A glutamate in a loop, sitting directly before a glycine, was the most distinctive residue of this site: an exposed negative charge that the starting binder met with both an arginine and an isoleucine. It belongs to ribose 5-phosphate isomerase B from Bacillota, an enzyme that interconverts ribose 5-phosphate and ribulose 5-phosphate. The binder was a nanobody of 121 residues. The rankings of binding given here derive from modelled complexes; structures and outcomes alike were computed, not measured.

Target sequence: MKIYIGSDHGGVELKKDIIQYLQDENIEVENLGVDTTDSIDYPDKAVEVSYAVLNSDDKDARGILICGTGIGMSISANKIEGIRAALVTDCYSARMAKEHNNANVITLGARTLGNELAKEIVKNYLSVEFLGGRHANRVDKIDHIMTDSNAD
Starting binder sequence: QVQLVESGGGLVQPGGSLRLSCAASGIIFSYSLGGWYRQAPGKQRELVARSIGRNNAKYADSVKGRFTISRDNDKSTVYLQMNSLKPEDTAVYYCNINALSTGTGELTNSWGQGTQVTVSS

Backbone model:
């Protein structure tokens, strides 16, 4: 399992804590920034992490996106075809996001979550797999809500 | 800074094959999504093939089973393999890549200049 993680400037410290947790658990993690108060807008970071997940050689690749509330990251990432980004605020929702909805990205709020809760959320998200079965049909419908059939 | 260079077009007989290449520079290619569009004279540009990820792509109905999009990360290149070509495939083919610029880190939506494909007996 390979993890791609990114944040805006508001999520840098939480991102560092989560990276340390993943490394301590021997989970492969790629840090896509930001690590300082750079000029990158959070939608650009959402795109970068999302494209990394979609193009990854690891079939179990997952993304973690962090901003102040996680909301902007969720909205931005969900504009990308093939991404299912879940804003999660608790461990039950973190498991369900993967088990039922096959979320390949989760988003977290650095201002709304304590560091320990955020790490437990990540632990729970990574501890489960998509259940398939009846959930697969609904996920297929989600994936086809927006079909780009036109030249842009 | 961002440059897309298309190649591989030309004149081919019906039933023939061509492989289009789109070499990219100035982007973070490993974190990009590529696609191919085409435009025949007097018509709107239409989607031919678009990558949705490593193992997932969308194709126009008219090319399904005949065309395949692929990529080579080592060469920073997106390909379109076109088999069983028909006269109606005649068009200018354009590469489109969505990626972040290596210079600024900003999202770009870049287009190549186009390569002509002509299918004629």
């Amino acid at each position: 399992m390979k993890i791609y993680i990114g944040s805006d400037h508001g999520g840098v410290e939480l991102k560092k804590d989560i990276i340390q947790y993943l490394q301590d658990e021997n989970i492969e993690v790629e840090n896509l920034g930001v690590d300082t108060t750079d000029s990158i807008d959070y939608p650009d970071k959402a795109v970068e992490v999302s494209y990394a997940v979609l193009n990854s050689d690891d079939k179990d690749a997952r993304g973690i996106l962090i901003c102040g509330t996680g909301i902007g990251m969720s909205i931005s990432a969900n504009k990308i075809e093939g991404i299912r980004a879940a804003l999660v605020t608790d461990c039950y929702s973190a498991r369900m996001a993967k088990e039922h909805n096959n979320a390949n990205v989760i988003t977290l709020g650095a201002r709304t979550l304590g560091n320990e809760l955020a790490k437990e959320i990540v632990k729970n998200y990574l501890s489960v797999e998509f259940l398939g079965g009846r959930h697969a049909n609904r996920v297929d419908k989600i994936d086809h809500i927006m079909t780009d059939s036109n030249a842009d | 800074q961002v440059q897309l260079v298309e190649s591989g077009g030309g004149l081919v007989q019906p039933g023939g094959s061509l492989r289009l290449s789109c070499a990219a520079s100035g982007i973070i290619f490993s974190y990009s999504l590529g696609g191919w569009y085409r435009q025949a004279p007097g018509k709107q540009r239409e989607l031919v093939a678009r990558s949705i990820g490593r193992n997932n792509a969308k194709y126009a109905d008219s090319v399904k089973g005949r065309f395949t999009i692929s990529r080579d990360n080592d060469k920073s290149t997106v390909y379109l393999q076109m088999n069983s070509l028909k006269p109606e495939d005649t068009a200018v083919y354009y590469c489109n890549i969505n990626a972040l610029s290596t210079g600024t880190g900003e999202l770009t939506n870049s287009w190549g200049q186009g390569t002509q494909v002509t299918v004629s007996s």

Residues were numbered sequentially along each chain. The glutamate is target Glu81. In the starting model, binder Arg50 formed a salt bridge with it and Ile52 lay against it, both from CDR2. Also in CDR2, Arg54 paired backbone to backbone with target Leu54, touched Asn55 and formed a salt bridge with Asp57. From CDR1, the backbones of Ser30 and Ser32 hydrogen-bonded to target Asn55, Tyr31 hydrogen-bonded to Glu30 and rested on Leu32, Glu48 and Ala52, and Leu33 covered Tyr51. CDR3 supplied Asn98 against Tyr51, Leu100 against Glu48 and Leu107 against Val47. This design was the first reference.

In step 1, the changes were aspartate in place of Asn98 and isoleucine in place of Leu100, both in CDR3. The pair ranked far lower than the reference, which was kept. Asn98 had rested on target Tyr51 and Leu100 on Glu48; the model of the variant was too uncertain to assign new contacts. A likely factor was the negative charge brought by aspartate to a region already holding target Asp44 and Glu48.

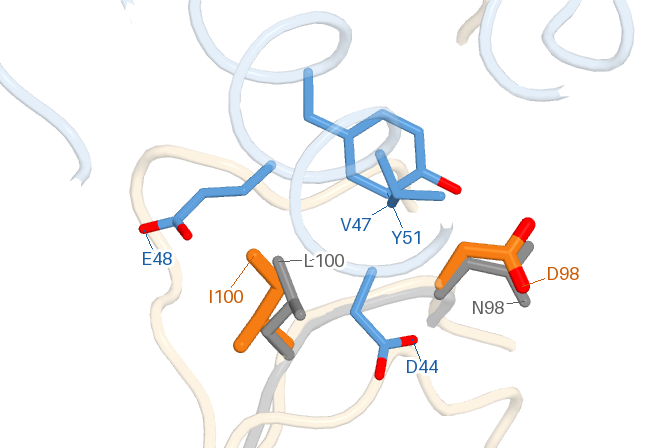
Aspartate in place of Asn98 and isoleucine in place of Leu100, laid onto the earlier pose, with the old side chains gray, the new ones orange and target residues Asp44, Val47, Glu48 and Tyr51 blue. Dashes in these pictures mark polar contacts in a single prediction; the text goes by what most predictions agree on, which may be fewer bonds.

Step 2 placed aspartate in place of Tyr31 in CDR1 and alanine in place of Leu100 in CDR3. Together they were expected to reduce affinity, and the reference stood. Tyr31 had hydrogen-bonded to target Glu30 and covered Leu32, Glu48 and Ala52, while Leu100 had rested on Glu48. No reliable replacement contacts were predicted. Aspartate gave up an aromatic ring and put a negative charge near two target glutamates, which probably contributed.

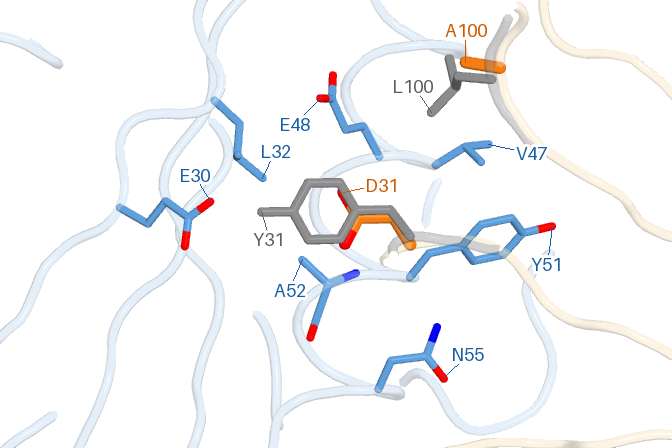
Aspartate in place of Tyr31 and alanine in place of Leu100, laid onto the earlier pose, near target Glu30, Glu48, Tyr51 and Ala52.

Step 3 tested two CDR1 changes, tryptophan in place of Tyr31 and glycine in place of Leu33. The variant ranked lower, so the reference was unchanged. Tryptophan kept an aromatic group at the position that had met Glu30, Leu32, Glu48 and Ala52, but a bulkier one. Glycine removed the side chain that had covered target Tyr51, a plausible cause of the loss, although the new interface was not modelled with confidence and the two effects could not be separated.

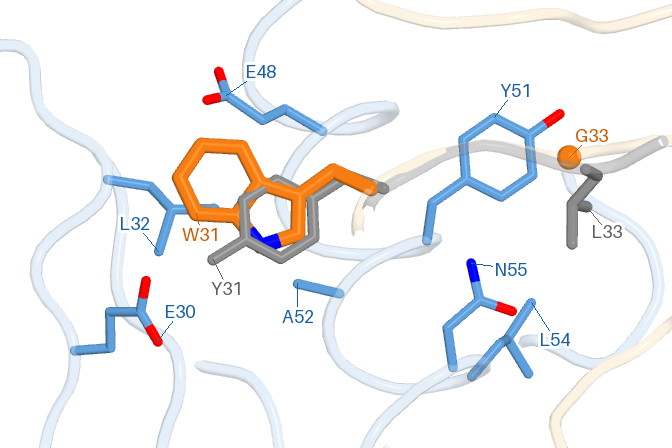
Tryptophan in place of Tyr31 and glycine in place of Leu33, near target Glu30, Glu48, Tyr51 and Ala52.

With phenylalanine in place of Tyr31 and proline in place of Ile52, step 4 moved to CDR1 and CDR2 together. It ranked far below the reference, which was retained. Phenylalanine preserved the ring but lacked the hydroxyl of the tyrosine that had hydrogen-bonded to target Glu30. At position 52, the isoleucine had lain against Glu81. Proline restricts the backbone, which may have disturbed the loop, but the uncertain model could not show which change mattered more.

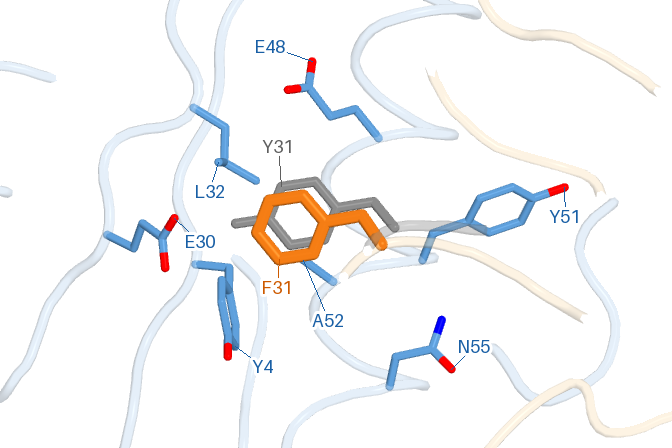
Phenylalanine in place of Tyr31, near target Glu30, Leu32, Glu48 and Ala52.

Step 5 put asparagine in place of both Arg50 and Lys58 in CDR2. This double change was expected to reduce affinity and was not carried forward. Arg50 had made the salt bridge with target Glu81, whereas Lys58 had only grazed Glu81, Thr147 and Asp148. Asparagine is neutral, so two positive charges were lost beside an acidic part of the target, the probable reason for the lower rank. The resulting contacts could not be placed reliably.

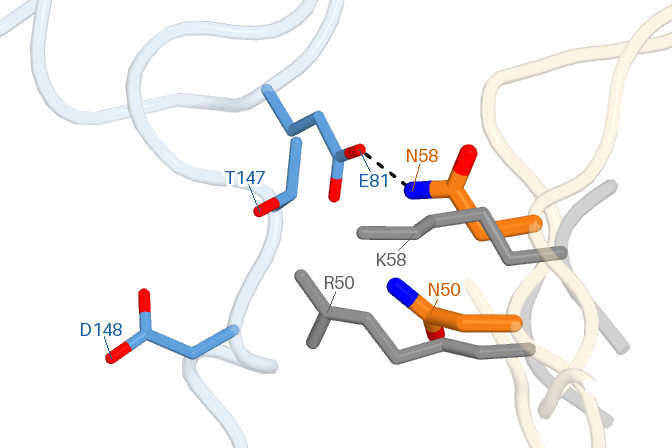
Asparagine in place of Arg50 and of Lys58, near target Glu81, Thr147 and Asp148.

In step 6, tryptophan in place of Lys58 was combined with phenylalanine in place of Asn98. The variant ranked far lower, leaving the reference as it was. Lys58 had lightly touched target Glu81, Thr147 and Asp148, and Asn98 had rested on Tyr51. Both changes swapped a polar side chain for a large aromatic one. That added bulk may have fitted poorly, but no trustworthy pose emerged to confirm it.

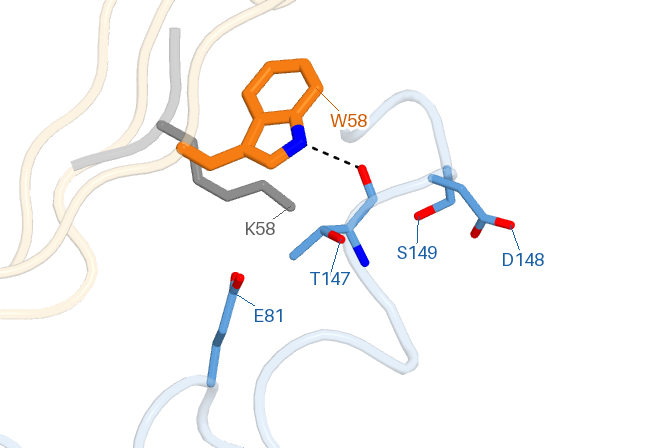
Tryptophan in place of Lys58, near target Glu81, Thr147, Asp148 and Ser149.

Step 7 paired methionine in place of Ser32 in CDR1 with phenylalanine in place of Leu100 in CDR3. Its rank was lower than that of the reference, which remained in use. Ser32 had contacted target Asn55 through its backbone, so its side chain was not the direct source of that bond; Leu100 had rested on Glu48. Both new side chains were larger than the old, and crowding is a possible explanation, though the variant's interface was left unresolved.

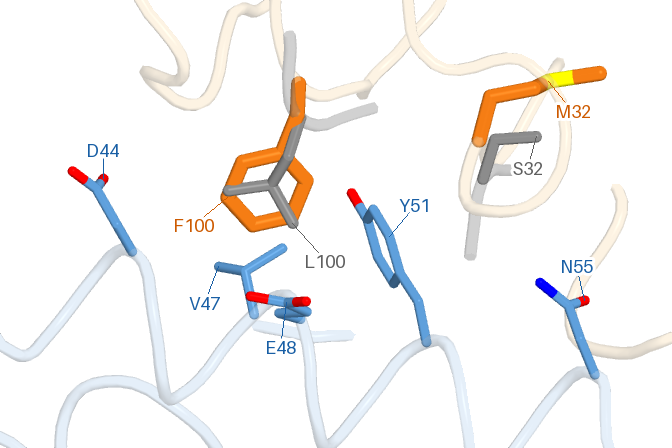
Methionine in place of Ser32 and phenylalanine in place of Leu100, near target Asp44, Val47, Glu48 and Asn55.

Arginine in place of Leu33 and phenylalanine in place of Leu107 were the changes of step 8. The pair ranked far higher and became the new reference. Leu33 had touched only target Tyr51; Arg33 kept that contact, reached Glu81 and hydrogen-bonded to the backbone of Glu81. In CDR3, Phe107 still rested on Val47, and its backbone now hydrogen-bonded to Asp44. Arginine's positive charge suits the neighborhood of Glu81, which probably helped, but the two changes were not tested apart.

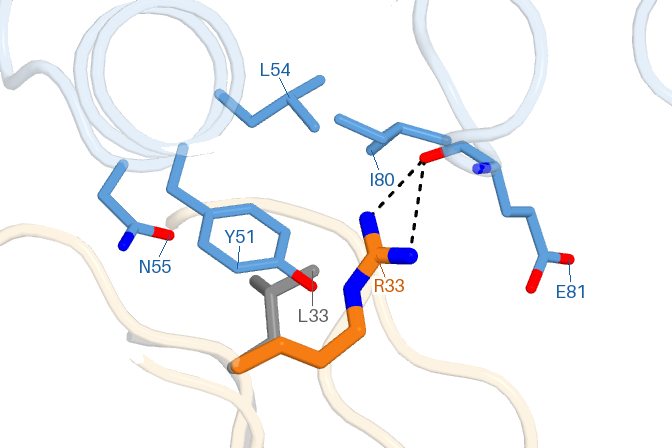
Arginine in place of Leu33, near target Tyr51, Ile80 and Glu81.

Step 9, on the new reference, introduced asparagine in place of both Tyr31 and Lys58. The variant ranked far lower and was set aside. Tyr31 still held its hydrogen bond to target Glu30 and its contacts with Leu32, Glu48 and Ala52, while Lys58 now hydrogen-bonded to the backbone of Thr147. Asparagine offered neither an aromatic ring at position 31 nor a positive charge at 58, likely losses both, but the contacts that replaced them were not confidently predicted.

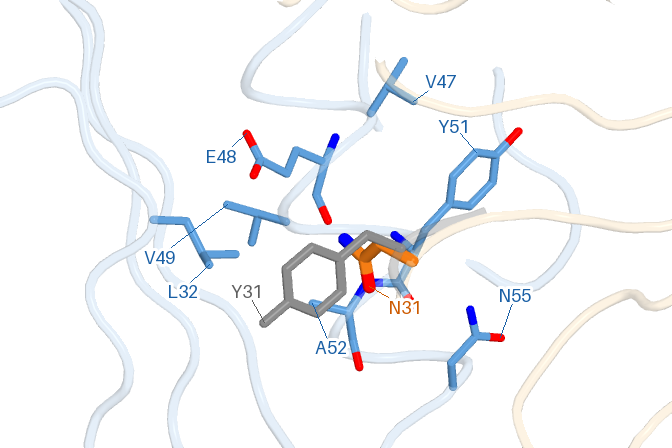
Asparagine in place of Tyr31, laid onto the earlier pose, near target Leu32, Glu48, Tyr51 and Ala52.

Step 10 brought arginine in place of Ser30 in CDR1 and lysine in place of Arg54 in CDR2. A large loss of affinity was expected, and the reference was kept. Ser30 had used its backbone to bond with target Asn55; Arg54 had paired with Leu54 and formed a salt bridge with Asp57. Lysine retained the positive charge at position 54, so loss of charge there does not explain the result. The much larger side chain at position 30 may have interfered, but the pose was too doubtful to tell.

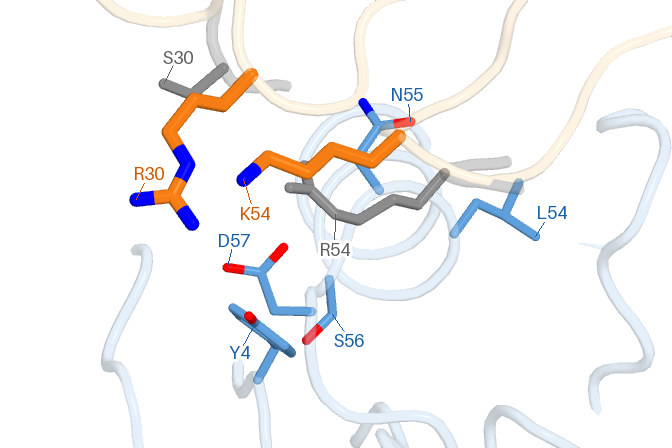
Arginine in place of Ser30 and lysine in place of Arg54, laid onto the earlier pose, near target Leu54, Asn55, Ser56 and Asp57.

In step 11, lysine took the place of both Tyr31 in CDR1 and Gly105 in CDR3. The variant ranked far below the reference, which did not change. The binder shifted on the target: Lys31 held no lasting contact where Tyr31 had met Glu30, Leu32, Glu48 and Ala52, and Lys105 rested on Thr147 where Gly105 had only skimmed Asp44. Losing the aromatic ring at position 31 probably weakened the original arrangement, despite the nearby acids that might have suited a lysine.

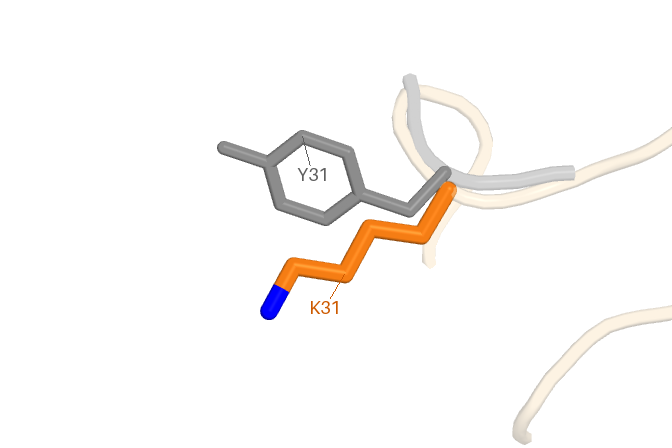
Lysine in place of Tyr31, with the old binder laid onto the new pose and no target residue close enough to be drawn.

Step 12 made two CDR2 changes, glutamate in place of Ile52 and glutamine in place of Arg54. They ranked far lower together, and the reference stayed. Ile52 had lain against target Glu81, while Arg54 had bound Leu54 and Asp57. Putting a glutamate beside Glu81 set two negative charges near each other, a probable source of repulsion. The model gave no dependable contacts for either new residue.

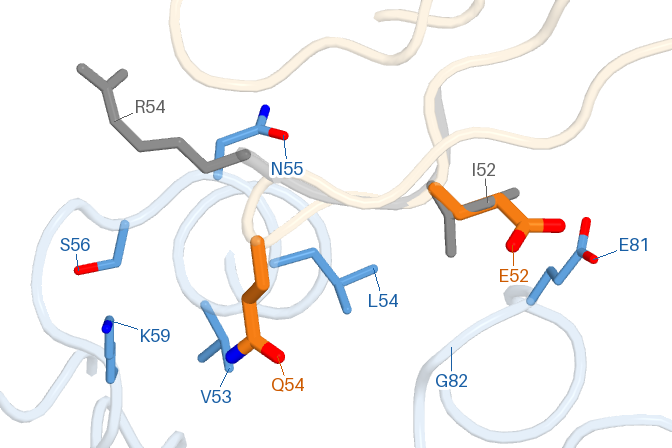
Glutamate in place of Ile52 and glutamine in place of Arg54, laid onto the earlier pose, near target Leu54, Asn55, Lys59 and Glu81.

Glutamate in place of Arg50, again with glutamine in place of Arg54, made up step 13. This variant too was expected to reduce affinity greatly, and it was dropped. Arg50 had provided the salt bridge with target Glu81; glutamate reversed that charge, so attraction would probably have turned to repulsion. The part played by position 54 could not be isolated, and the new interface remained unclear.

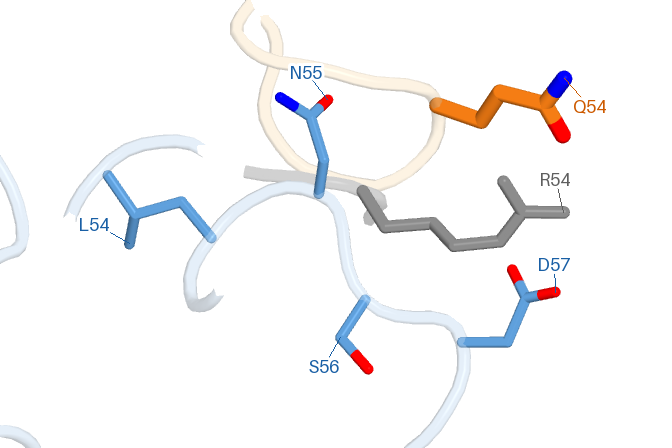
Glutamine in place of Arg54, near target Leu54, Asn55, Ser56 and Asp57.

Step 14 consisted of asparagine in place of Gly53 in CDR2 and arginine in place of Glu106 in CDR3. The variant ranked higher and became the reference. Gly53 had made only slight contact with target Leu54 and Asn55, whereas Asn53 rested properly on Leu54. Position 106 stayed at the margin of Asp44 before and after. Exchanging a negative for a positive charge near that aspartate may have helped, but the shares of the two changes are unknown.

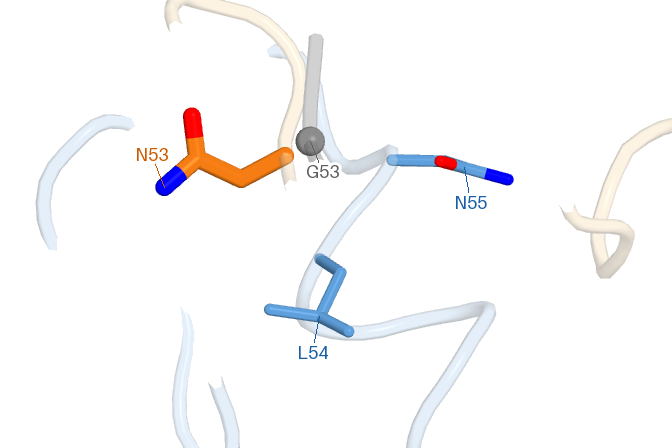
Asparagine in place of Gly53, near target Leu54 and Asn55.

Step 15 placed valine in place of Arg50 and aspartate in place of Phe107. It ranked far lower, and the reference from step 14 held. Arg50 had by then formed salt bridges with both Glu81 and Asp152 of the target, and Phe107 had rested on Val47 while its backbone bonded to Asp44. Valine could not supply the positive charge, and aspartate added a negative one near Asp44; both probably counted against a variant whose pose was not settled.

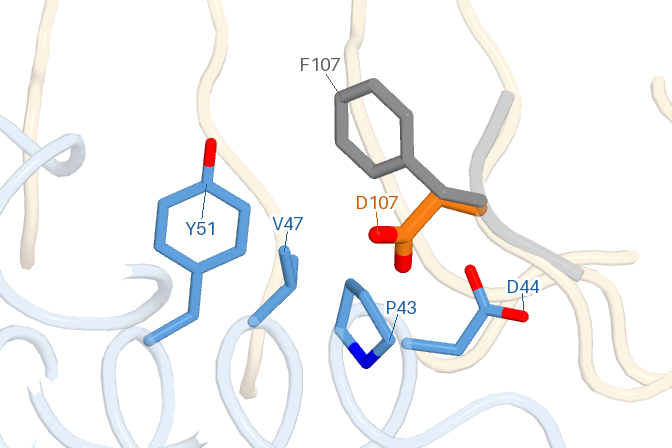
Aspartate in place of Phe107, laid onto the earlier pose, near target Pro43, Asp44, Val47 and Tyr51.

Step 16 combined glycine in place of Ser32 with lysine in place of Arg54. The result ranked lower, and the reference was not replaced. Arg54 had paired with the backbone of target Leu54, bonded to the backbones of Ser56 and Asp57, and formed a salt bridge with Asp57. Lys54 kept the salt bridge but moved its backbone bond to Asn55. Gly32 lost the backbone bond to Asn55 and just brushed Tyr51. The pose shifted: Tyr31 left Glu30, Leu32 and Ala52 for Val47 and Tyr51, while Arg33 gained a salt bridge with Glu81. Glycine's added flexibility may have contributed, but the two changes cannot be separated.

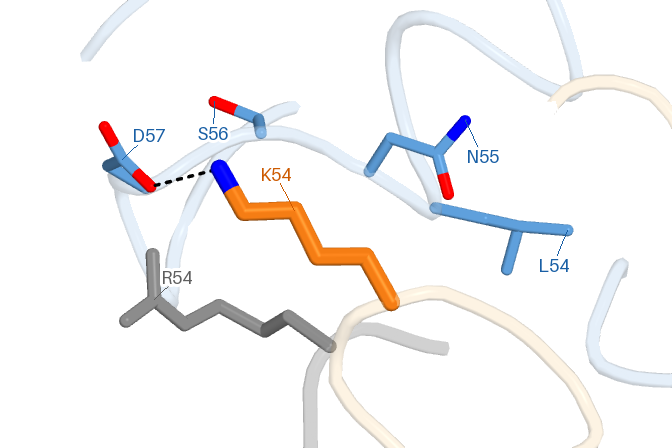
Lysine in place of Arg54, near target Leu54, Asn55, Ser56 and Asp57.

For step 17, the changes were tyrosine in place of Ile28 in CDR1 and asparagine in place of Arg54 in CDR2. The rank was essentially unchanged, so the reference was kept. Ile28 had only skimmed target Glu48, and Tyr28 found no stable contact. Asn54 preserved the backbone pairing with Leu54, touched Asn55 and Ser56, and replaced the salt bridge to Asp57 with a hydrogen bond. Being polar, asparagine could apparently make up for much of what arginine had provided.

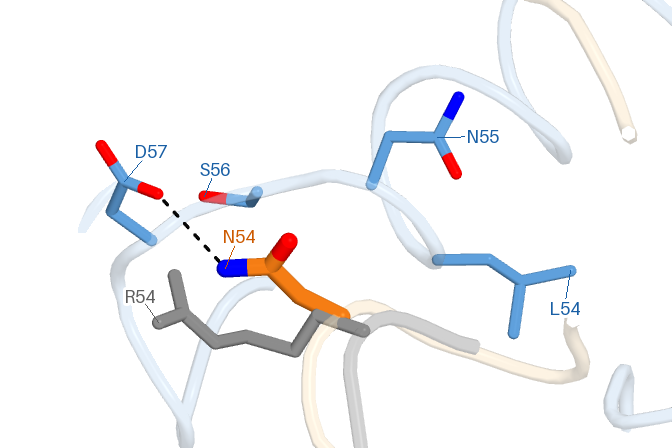
Asparagine in place of Arg54, near target Leu54, Asn55, Ser56 and Asp57.

Step 18 put histidine in place of Tyr31 and isoleucine in place of Leu100. The pair was expected to enhance affinity and became the reference. His31 gave up the hydrogen bond to target Glu30 and the contact with Leu32, but covered Glu48, Tyr51 and Ala52. Ile100 kept the contacts of Leu100 with Val47 and Glu48 and added Asp44. Histidine is a smaller ring that is still aromatic and polar, which may have suited the site; the gain nevertheless belongs to the pair.

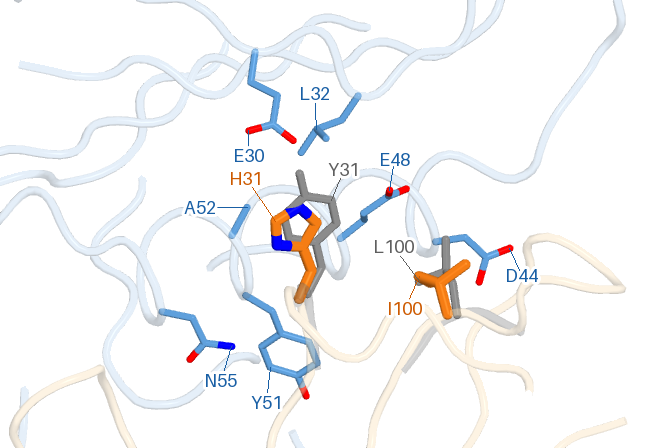
Histidine in place of Tyr31 and isoleucine in place of Leu100, near target Asp44, Glu48, Tyr51 and Ala52.

The design from step 18 was the best overall, ranking far above the starting binder, and its interface was predicted with confidence. It carried His31, Arg33, Asn53, Ile100, Arg106 and Phe107.

Final binder sequence: QVQLVESGGGLVQPGGSLRLSCAASGIIFSHSRGGWYRQAPGKQRELVARSINRNNAKYADSVKGRFTISRDNDKSTVYLQMNSLKPEDTAVYYCNINAISTGTGRFTNSWGQGTQVTVSS

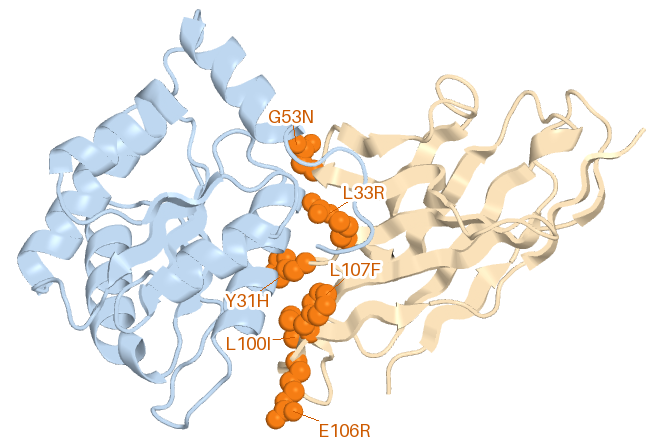
The whole final complex, with the target pale blue, the binder pale orange and the side chains that differ from the start shown as orange spheres.

For this target, the predictions favored positive charge around Glu81. Arg50 faced it throughout, and asparagine, glutamate and valine there all appeared in lower-ranked pairs. Arg33 accompanied the large gain of step 8, whereas glycine at that position accompanied a loss. At position 52, isoleucine was favored over proline and glutamate, and at position 58 lysine was favored over asparagine and tryptophan, always with a second change present.

Against the helix bearing Glu48, Tyr51 and Ala52, position 31 seemed to want a polar aromatic residue of modest size: histidine fared best, tyrosine served well, and aspartate, asparagine, lysine, phenylalanine and tryptophan all came with losses. Asn98 was favored over aspartate and phenylalanine. Position 100 suited a branched aliphatic residue, since isoleucine succeeded in one pair though not in another, while alanine and phenylalanine appeared only in lower-ranked ones. Phenylalanine at 107 was favored near Val47, and aspartate was not.

Along Leu54 to Asp57, the backbones of Ser30 and Ser32 supplied useful bonds, and the changes tried there accompanied losses. Asn53 came with a gain. Position 54 was more tolerant: asparagine kept pace with arginine, while lysine and glutamine appeared only in weaker pairs. Above all, the predictions advised against adding acids beside Glu81, Asp44 or Glu48. Because every step joined two changes, these preferences remain provisional.